Client: The surface to cover is a face built from helices on the Hpt domain-containing protein from Methylococcaceae. It mixes greasy leucines, isoleucines and a phenylalanine with glutamines, a proline and several charged side chains. The binder is a nanobody.

Target sequence: MLNKTKNNQQLTLTIFEKLFEELPQQIIHIKDALENKQYDRAKEITHQLNGSASFCGLTNIQQPANTLESCLLKNNYAAIDQHFQVLQQCTLDFIRYQESIIKNLMS
Starting nanobody: QVQLVESGGGLVQPGGRLRLSCAASGFTFSKLYMQWYRQSPGTERELVAAITVSSGLLDYGDSVKGRFTISRDNAKTTVYLEMNSLKPEDTATYYCSAIVRLRRYWGRGTQVTVSS

Predicted complex (target, then binder):
Amino acid sequence: MLNKTKNNQQLTLTIFEKLFEELPQQIIHIKDALENKQYDRAKEITHQLNGSASFCGLTNIQQPANTLESCLLKNNYAAIDQHFQVLQQCTLDFIRYQESIIKNLMS
Amino acid sequence: QVQLVESGGGLVQPGGRLRLSCAASGFTFSKLYMQWYRQSPGTERELVAAITVSSGLLDYGDSVKGRFTISRDNAKTTVYLEMNSLKPEDTATYYCSAIVRLRRYWGRGTQVTVSS
Repeated sequence: MLNKTKNNQQLTLTIFEKLFEELPQQIIHIKDALENKQYDRAKEITHQLNGSASFCGLTNIQQPANTLESCLLKNNYAAIDQHFQVLQQCTLDFIRYQESIIKNLMS
Repeated sequence: QVQLVESGGGLVQPGGRLRLSCAASGFTFSKLYMQWYRQSPGTERELVAAITVSSGLLDYGDSVKGRFTISRDNAKTTVYLEMNSLKPEDTATYYCSAIVRLRRYWGRGTQVTVSS
């Protein structure tokens, strides 16, 4: 987990800046993989997103990412679209509140 | 220097449509989360729509979902808001916004008035 000392604060802000840019790209790539029925690709990208969310303590993103990854591992394709939509919305919420998150990290 | 310049506002009847534009400069446009906000007198600014890096992920406020469409043209460094089925409650100043290097920037706004 990331700490909020002065040097670690700057590192944390840099990590989150990259996260705000990269998470939407990962969601788009998962969406594209699912639309083309490339389930192994979707699984790999979802696994990477799950790991990033866990490392950064983003429970609201990590939980739906883990659920979607589970469905992909079990070949439970009927539920995938619903769980992807939850992951997508949680990611959008995280990005929507970017300014508040940055302020909290700087305090 | 970051600049955001809105245009396309005006007076329109209920049920009408408008297209807002936001010309952006002073940053790498294609990598940024771009937003439209609006504000009526006496209220806080509220999110209307947002578009992510590659136009593949869109976010809308509940009150405009299905009526408004956000888009971007990276070659023109411009974000658009297509507004259909306009209602009197859509009357507001509309602001373009972006977060650049962890700081939020605002345009000056463009007025949209929906009135019979």

Consultant: Nothing here comes from a binding measurement: structures and effects alike are computed predictions. Residues are numbered sequentially along each chain, not by an antibody scheme. In the starting model, the binder's Leu57 sits among the target's Pro24, Ile27, Ile28, Gln88 and Leu92, while Leu102 covers Leu13, Glu17 and Ile102. Asp59 and Arg104 form salt bridges with the target's Arg96 and Glu99.

Client: Take isoleucine in place of Tyr33, in CDR1. The tyrosine rests against the target's Ile95. How is the thermodynamic favourability of binding affected?

Consultant: It is predicted to go down, plainly, so the working design stays as it is. The model finds no pose it can trust for Ile33. Isoleucine is greasy but smaller and lacks the aromatic ring, which probably matters against Ile95.

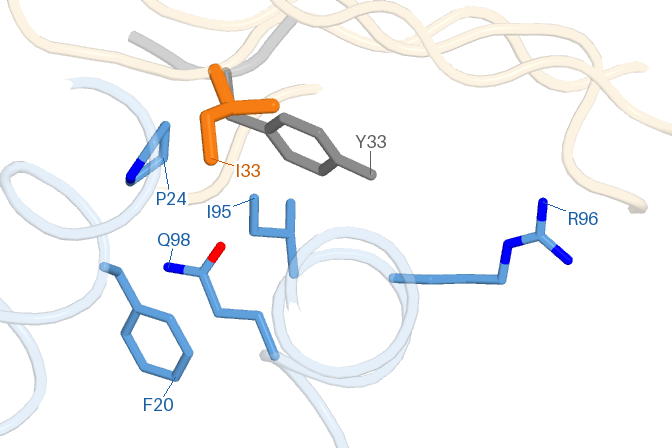
Isoleucine in place of Tyr33, with the old side chain in gray, the new one in orange and target residues including Pro24, Ile95 and Arg96 in blue. These views use one predicted model apiece and draw its polar contacts as dashes; only those that persist from model to model count as bonds in the text.

Client: Next, arginine in place of Lys31, also in CDR1. The lysine only brushes the target's Glu21. Does this swap affect how the binder binds the target?

Consultant: It doesn't appear to: predicted binding is about the same, and the working design keeps its lysine. Arg31 is modelled in a salt bridge with Glu21, but that brings no clear gain. Both side chains are positively charged, so either can plausibly serve beside an acid.

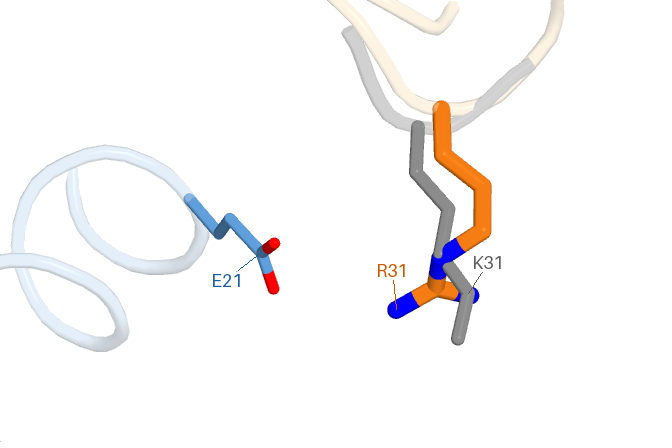
Arginine in place of Lys31, shown with the target's Glu21.

Client: Imagine a version that differs from the working design by two swaps: tyrosine in place of Asp59 in CDR2, and arginine in place of Leu102 in CDR3. Asp59 touches the target's Leu92 and pairs with Arg96; Leu102 covers Leu13, Glu17 and Ile102. How would its affinity compare?

Consultant: Much lower predicted affinity than the reference, so neither swap is kept. No reliable pose emerges. One swap removes a negative charge facing Arg96 and the other puts a positive charge in a largely greasy spot. Either could hurt, and this variant can't separate them.

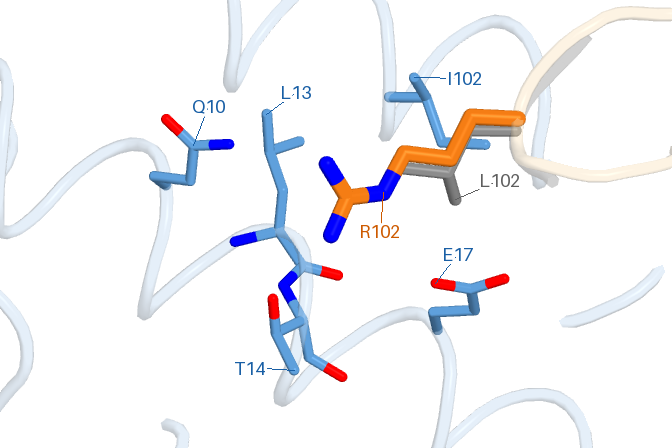
Arginine in place of Leu102, laid onto the earlier design's pose, near the target's Leu13, Glu17 and Ile102.

Client: What about tyrosine in place of Arg104, in CDR3? The arginine lies against the target's Glu99 and forms a salt bridge with it. How is the favourability of binding affected?

Consultant: It is predicted to go down by a large margin, and the working design is unchanged. The model has no dependable placement for Tyr104. Tyrosine carries no positive charge to answer Glu99, which is the likely reason.

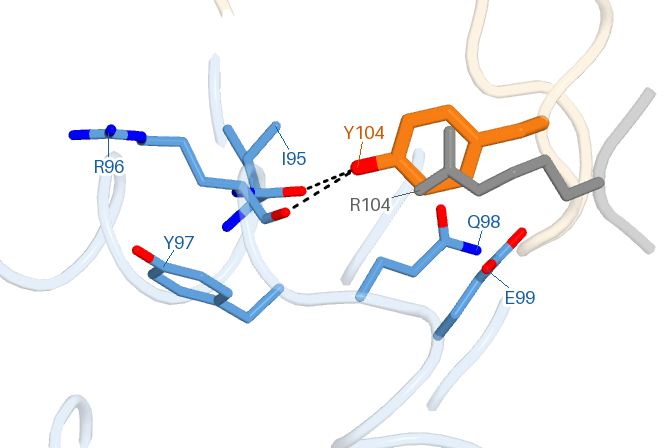
Tyrosine in place of Arg104, with the target's Arg96, Gln98 and Glu99 among the residues drawn.

Client: Consider a CDR2 pair: phenylalanine in place of Thr52 and valine in place of Leu58. Thr52 touches the target's Pro24, and Leu58 just grazes Leu92. Do these swaps affect how the binder binds?

Consultant: They seem to: predicted binding improves greatly, and both swaps enter the working design. Phe52 reaches Ile95 as well as Pro24, while Val58 still only grazes Leu92. Elsewhere, Arg101 gains Glu17 and Leu102 gains Phe20, though Leu57 loses Gln88. The larger, aromatic Phe52 probably helps by covering more greasy surface, but the swaps aren't tested apart.

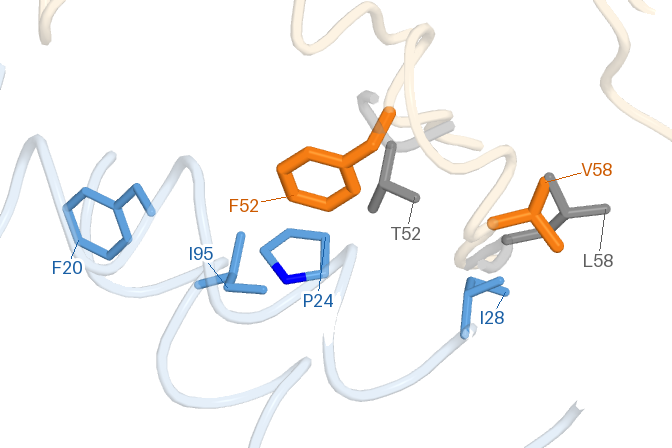
Phenylalanine in place of Thr52 and valine in place of Leu58, with the target's Phe20, Pro24, Ile28 and Ile95.

Client: From that design, imagine a version with glycine in place of both Ser54 and Ser55, in CDR2. Ser54 lightly touches the target's Gln25; Ser55 rests on Pro24, Gln25 and Ile28. How would its affinity compare?

Consultant: Much lower predicted affinity than the reference, so both serines stay. Neither glycine holds a steady contact with the target. Leu57 regains Gln88, but Arg101 loses Glu17 and the hydrogen bond from Tyr60's backbone to Arg96 disappears. Glycine has no side chain to offer and makes a loop more flexible, a likely double cost, though the two positions can't be judged separately.

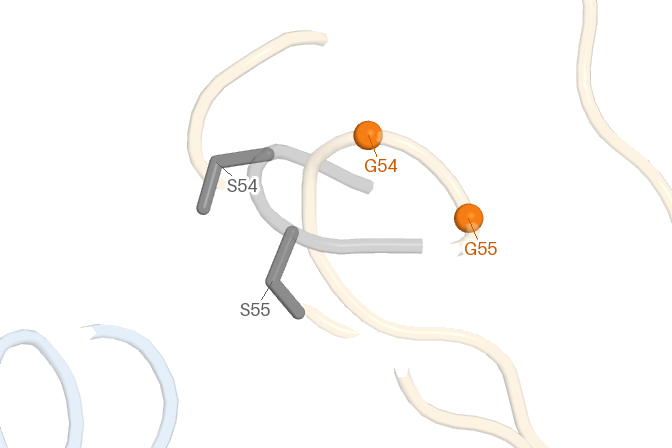
Glycine in place of Ser54 and Ser55, with the old binder laid onto the new pose and no target residue close enough to be drawn.

Client: Now methionine in place of Leu57, in CDR2. The leucine sits against the target's Pro24, Ile27, Ile28 and Leu92. How is the favourability of binding affected?

Consultant: It is predicted to go down, plainly, and Leu57 remains. Met57 keeps all four contacts, while Leu47, in the framework, loses its contact with Arg96. The contacts at position 57 therefore don't explain the drop. Methionine's more flexible chain may fit less well, but that is a tentative reading.

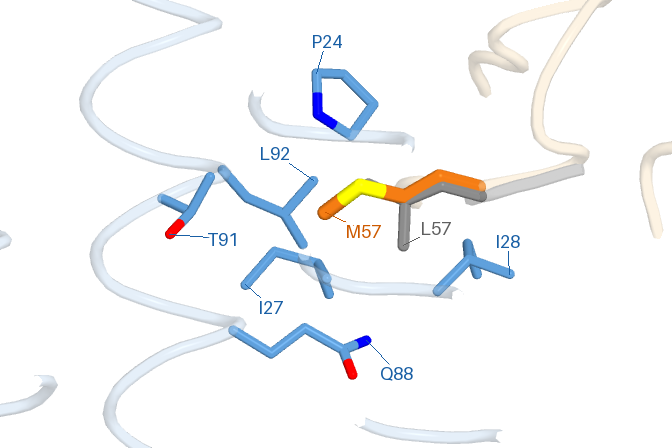
Methionine in place of Leu57, among the target's Pro24, Ile27, Ile28 and Leu92.

Client: And asparagine in place of Leu57, against those same four target residues? Does it affect how the binder binds?

Consultant: It seems to: predicted binding weakens greatly, and the working design stands. The model can't place Asn57 with confidence. A polar side chain among a proline, two isoleucines and a leucine is probably a poor match.

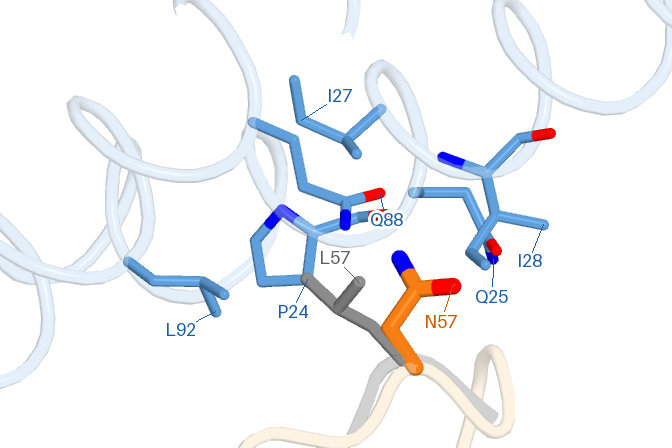
Asparagine in place of Leu57, laid onto the earlier design's pose, near the target's Pro24, Ile27, Ile28 and Leu92.

Client: Back to CDR1. Imagine the working design with serine in place of Tyr33, which still rests on the target's Ile95. How would its affinity compare?

Consultant: Much lower predicted affinity than the reference; Tyr33 is retained. The modelled pose is too uncertain to assign Ser33 any contact. Serine is small and polar, so it likely gives up most of what the aromatic ring offers Ile95.

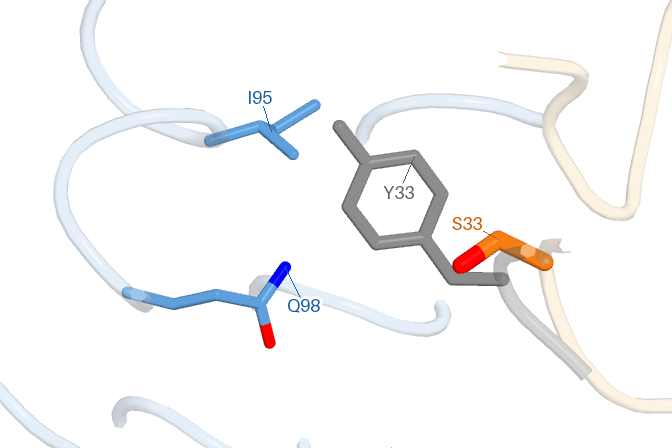
Serine in place of Tyr33, laid onto the earlier design's pose, with the target's Ile95 and Gln98.

Client: Try asparagine in place of Gly56, in CDR2. The glycine makes no steady contact with the target. How is the favourability of binding affected?

Consultant: It is predicted to go down sharply, so Gly56 stays. There is no trustworthy pose for Asn56, and with no contact lost, the contacts don't explain the result. The loop may need glycine's small size or flexibility here.

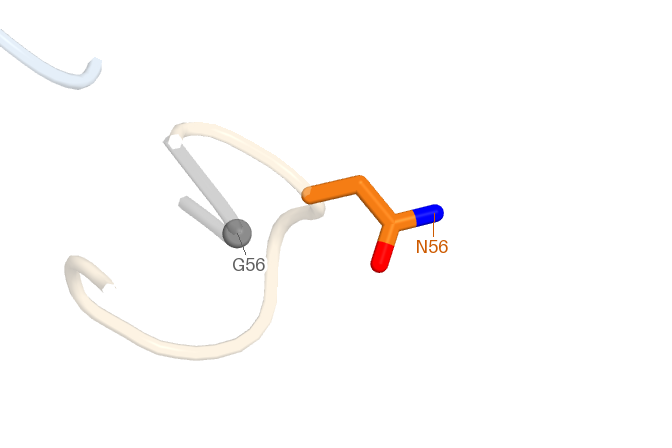
Asparagine in place of Gly56, laid onto the earlier design's pose, with no target residue close enough to be drawn.

Client: Then a pair: threonine in place of Tyr33 and proline in place of Gly56. Tyr33 touches the target's Ile95, and Gly56 touches nothing steadily. Do they affect how the binder binds?

Consultant: They seem to: predicted binding plainly weakens, and neither swap is adopted. Thr33 still meets Ile95, and Pro56 touches the target's Lys31, but the whole pose shifts. Phe52 trades Pro24 for Leu92, and Ser55 loses both Pro24 and Gln25. New contacts from Val53 to Pro24 and Leu57 to Gln88 don't make up for it. Rigid proline may disturb the loop, but the smaller Thr33 may also contribute.

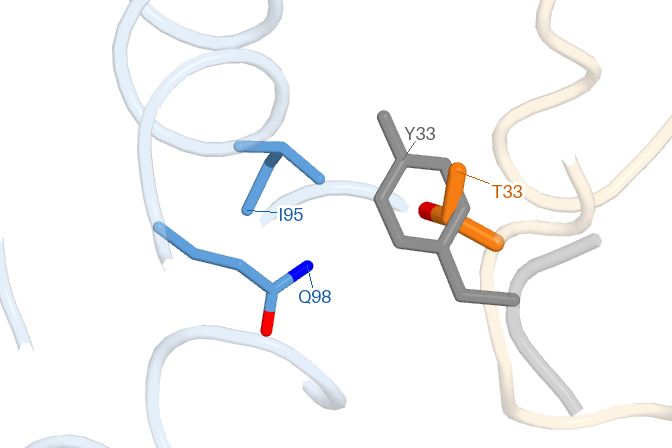
Threonine in place of Tyr33, with the target's Ile95 and Gln98.

Client: Imagine the working design with arginine in place of Lys31 and asparagine in place of Leu57. Lys31 is now modelled in a salt bridge with the target's Glu21, and Leu57 keeps its greasy neighbours. How would its affinity compare?

Consultant: Much lower predicted affinity than the reference; both original residues stay. Neither new side chain has a reliable placement. Asparagine alone at position 57 is also predicted to do great harm, so it probably accounts for much of this, and Arg31 offers no visible rescue.

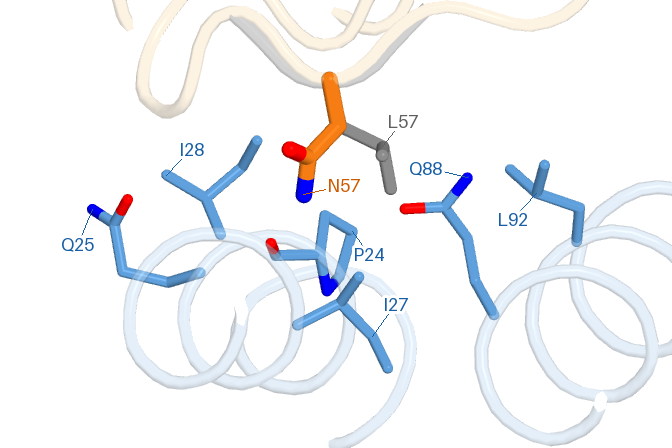
Asparagine in place of Leu57, laid onto the earlier design's pose, with the target's Pro24, Ile27, Ile28 and Leu92.

Client: Next, threonine in place of Phe52 and alanine in place of Arg101, in CDR3. Phe52 covers the target's Pro24 and Ile95; Arg101 lies against Glu17. How is the favourability of binding affected?

Consultant: It is predicted to go down by a large margin, and the working design keeps both residues. The model settles on no clear pose. The variant loses an aromatic side chain from a greasy spot and a positive charge near an acid. Both losses are plausible causes, and they can't be told apart.

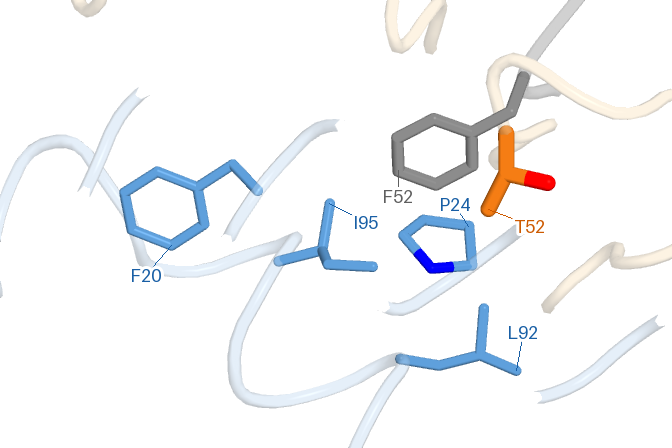
Threonine in place of Phe52, with the target's Phe20, Pro24, Leu92 and Ile95.

Client: Consider alanine in place of Ser55, the CDR2 serine that touches the target's Pro24, Gln25 and Ile28. Does it affect how the binder binds?

Consultant: It seems to: predicted binding improves plainly, and Ala55 joins the working design. Ala55 keeps Pro24 and Gln25 but gives up Ile28, while Leu57 regains Gln88. Contacts alone don't settle why. Perhaps a small, nonpolar side chain simply suits the spot beside Pro24 better than a hydroxyl.

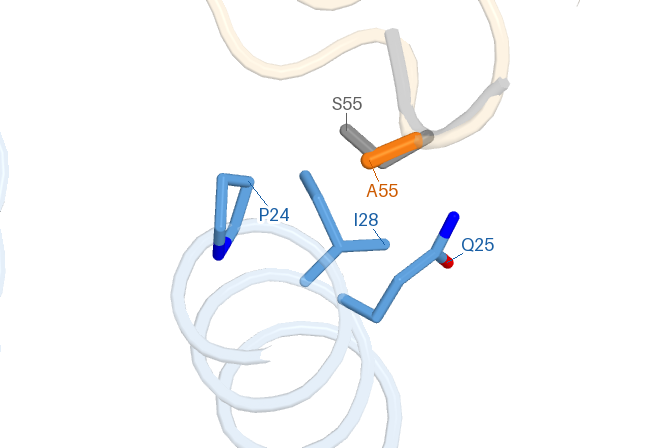
Alanine in place of Ser55, with the target's Pro24, Gln25 and Ile28.

Client: With that in place, imagine isoleucine in place of Tyr33 and histidine in place of Ile99, in CDR3. Tyr33 touches the target's Ile95, and Ile99 touches Gln98. How would the affinity compare?

Consultant: Much lower predicted affinity than the reference, so the working design holds. Neither new residue gets a confident placement. Isoleucine at position 33 is also unfavourable alone, which fits a need for the aromatic ring; what histidine adds is unclear.

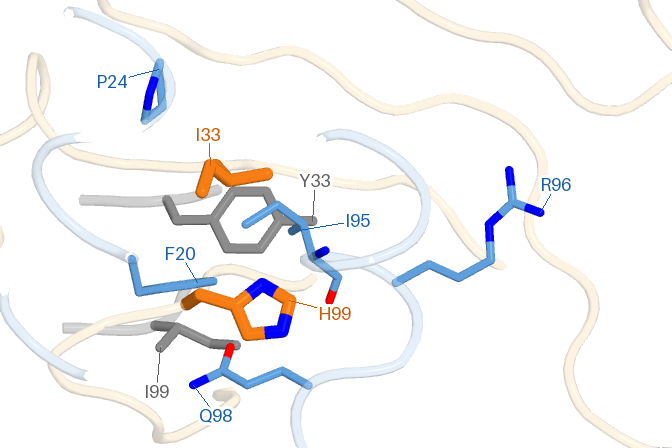
Isoleucine in place of Tyr33 and histidine in place of Ile99, with the target's Ile95, Arg96 and Gln98 among the residues drawn.

Client: Now asparagine in place of Ser54 and glutamine in place of Asp59, both in CDR2. Ser54 hydrogen-bonds to the target's Gln25; Asp59 touches Leu92 and forms the salt bridge with Arg96. How is the favourability of binding affected?

Consultant: It is predicted to go down sharply, and neither swap is carried forward. Asn54 merely grazes Gln25, and Gln59 keeps Leu92 but not the salt bridge. Tyr60's backbone hydrogen bond to Arg96 also goes, despite new contacts from Tyr33 to Arg96 and Phe52 to Leu92. Glutamine is uncharged, so losing the pairing with Arg96 is a likely cause, though Asn54 may share the blame.

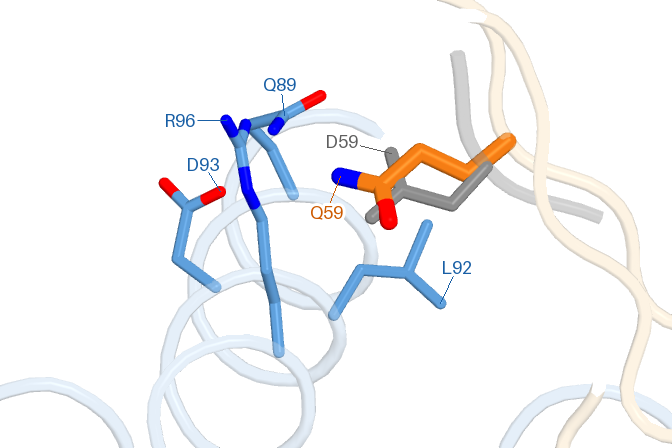
Glutamine in place of Asp59, with the target's Leu92 and Arg96 among the residues drawn.

Client: Where does that leave the working design?

Consultant: It is the best of the series, with Phe52, Ala55 and Val58 replacing the starting residues, and its predicted binding is far better than the start's.

Final nanobody: QVQLVESGGGLVQPGGRLRLSCAASGFTFSKLYMQWYRQSPGTERELVAAIFVSAGLVDYGDSVKGRFTISRDNAKTTVYLEMNSLKPEDTATYYCSAIVRLRRYWGRGTQVTVSS

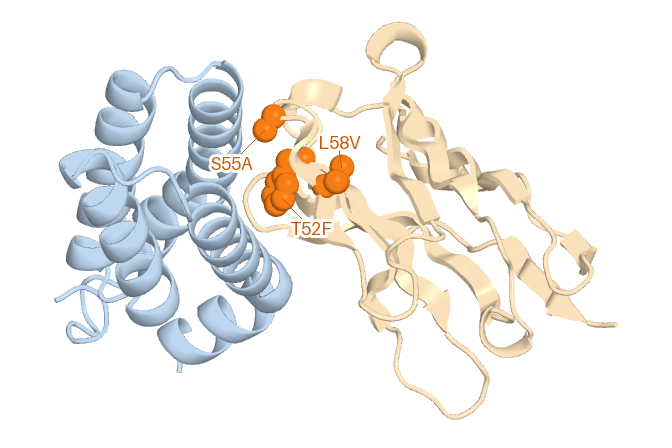
The whole final complex, with the target in pale blue, the binder in pale orange and the side chains that differ from the start as orange spheres.

Client: So what does this target want from a binder?

Consultant: The predictions favor a greasy centre held in place by matched charges. Position 57 wants leucine: methionine is worse and asparagine far worse. Position 33 wants tyrosine against Ile95, since no smaller replacement holds up. Phenylalanine at position 52 looks valuable over Pro24 and Ile95, although it is only ever tested alongside other swaps. Position 55 favors a small alanine; glycine there fares badly, but only together with glycine at 54.

Around that centre, Arg104 should stay positive to meet Glu99. Asp59 probably needs its negative charge for Arg96, though both its replacements come with a second swap. Lysine or arginine serves about equally at position 31, near Glu21. Leu102 and Arg101 also appear to matter, with the same doubt about paired swaps. What to avoid is a polar residue at position 57, the loss of a charge that faces its opposite, and any replacement of Gly56, which touches nothing yet seems to matter to the loop.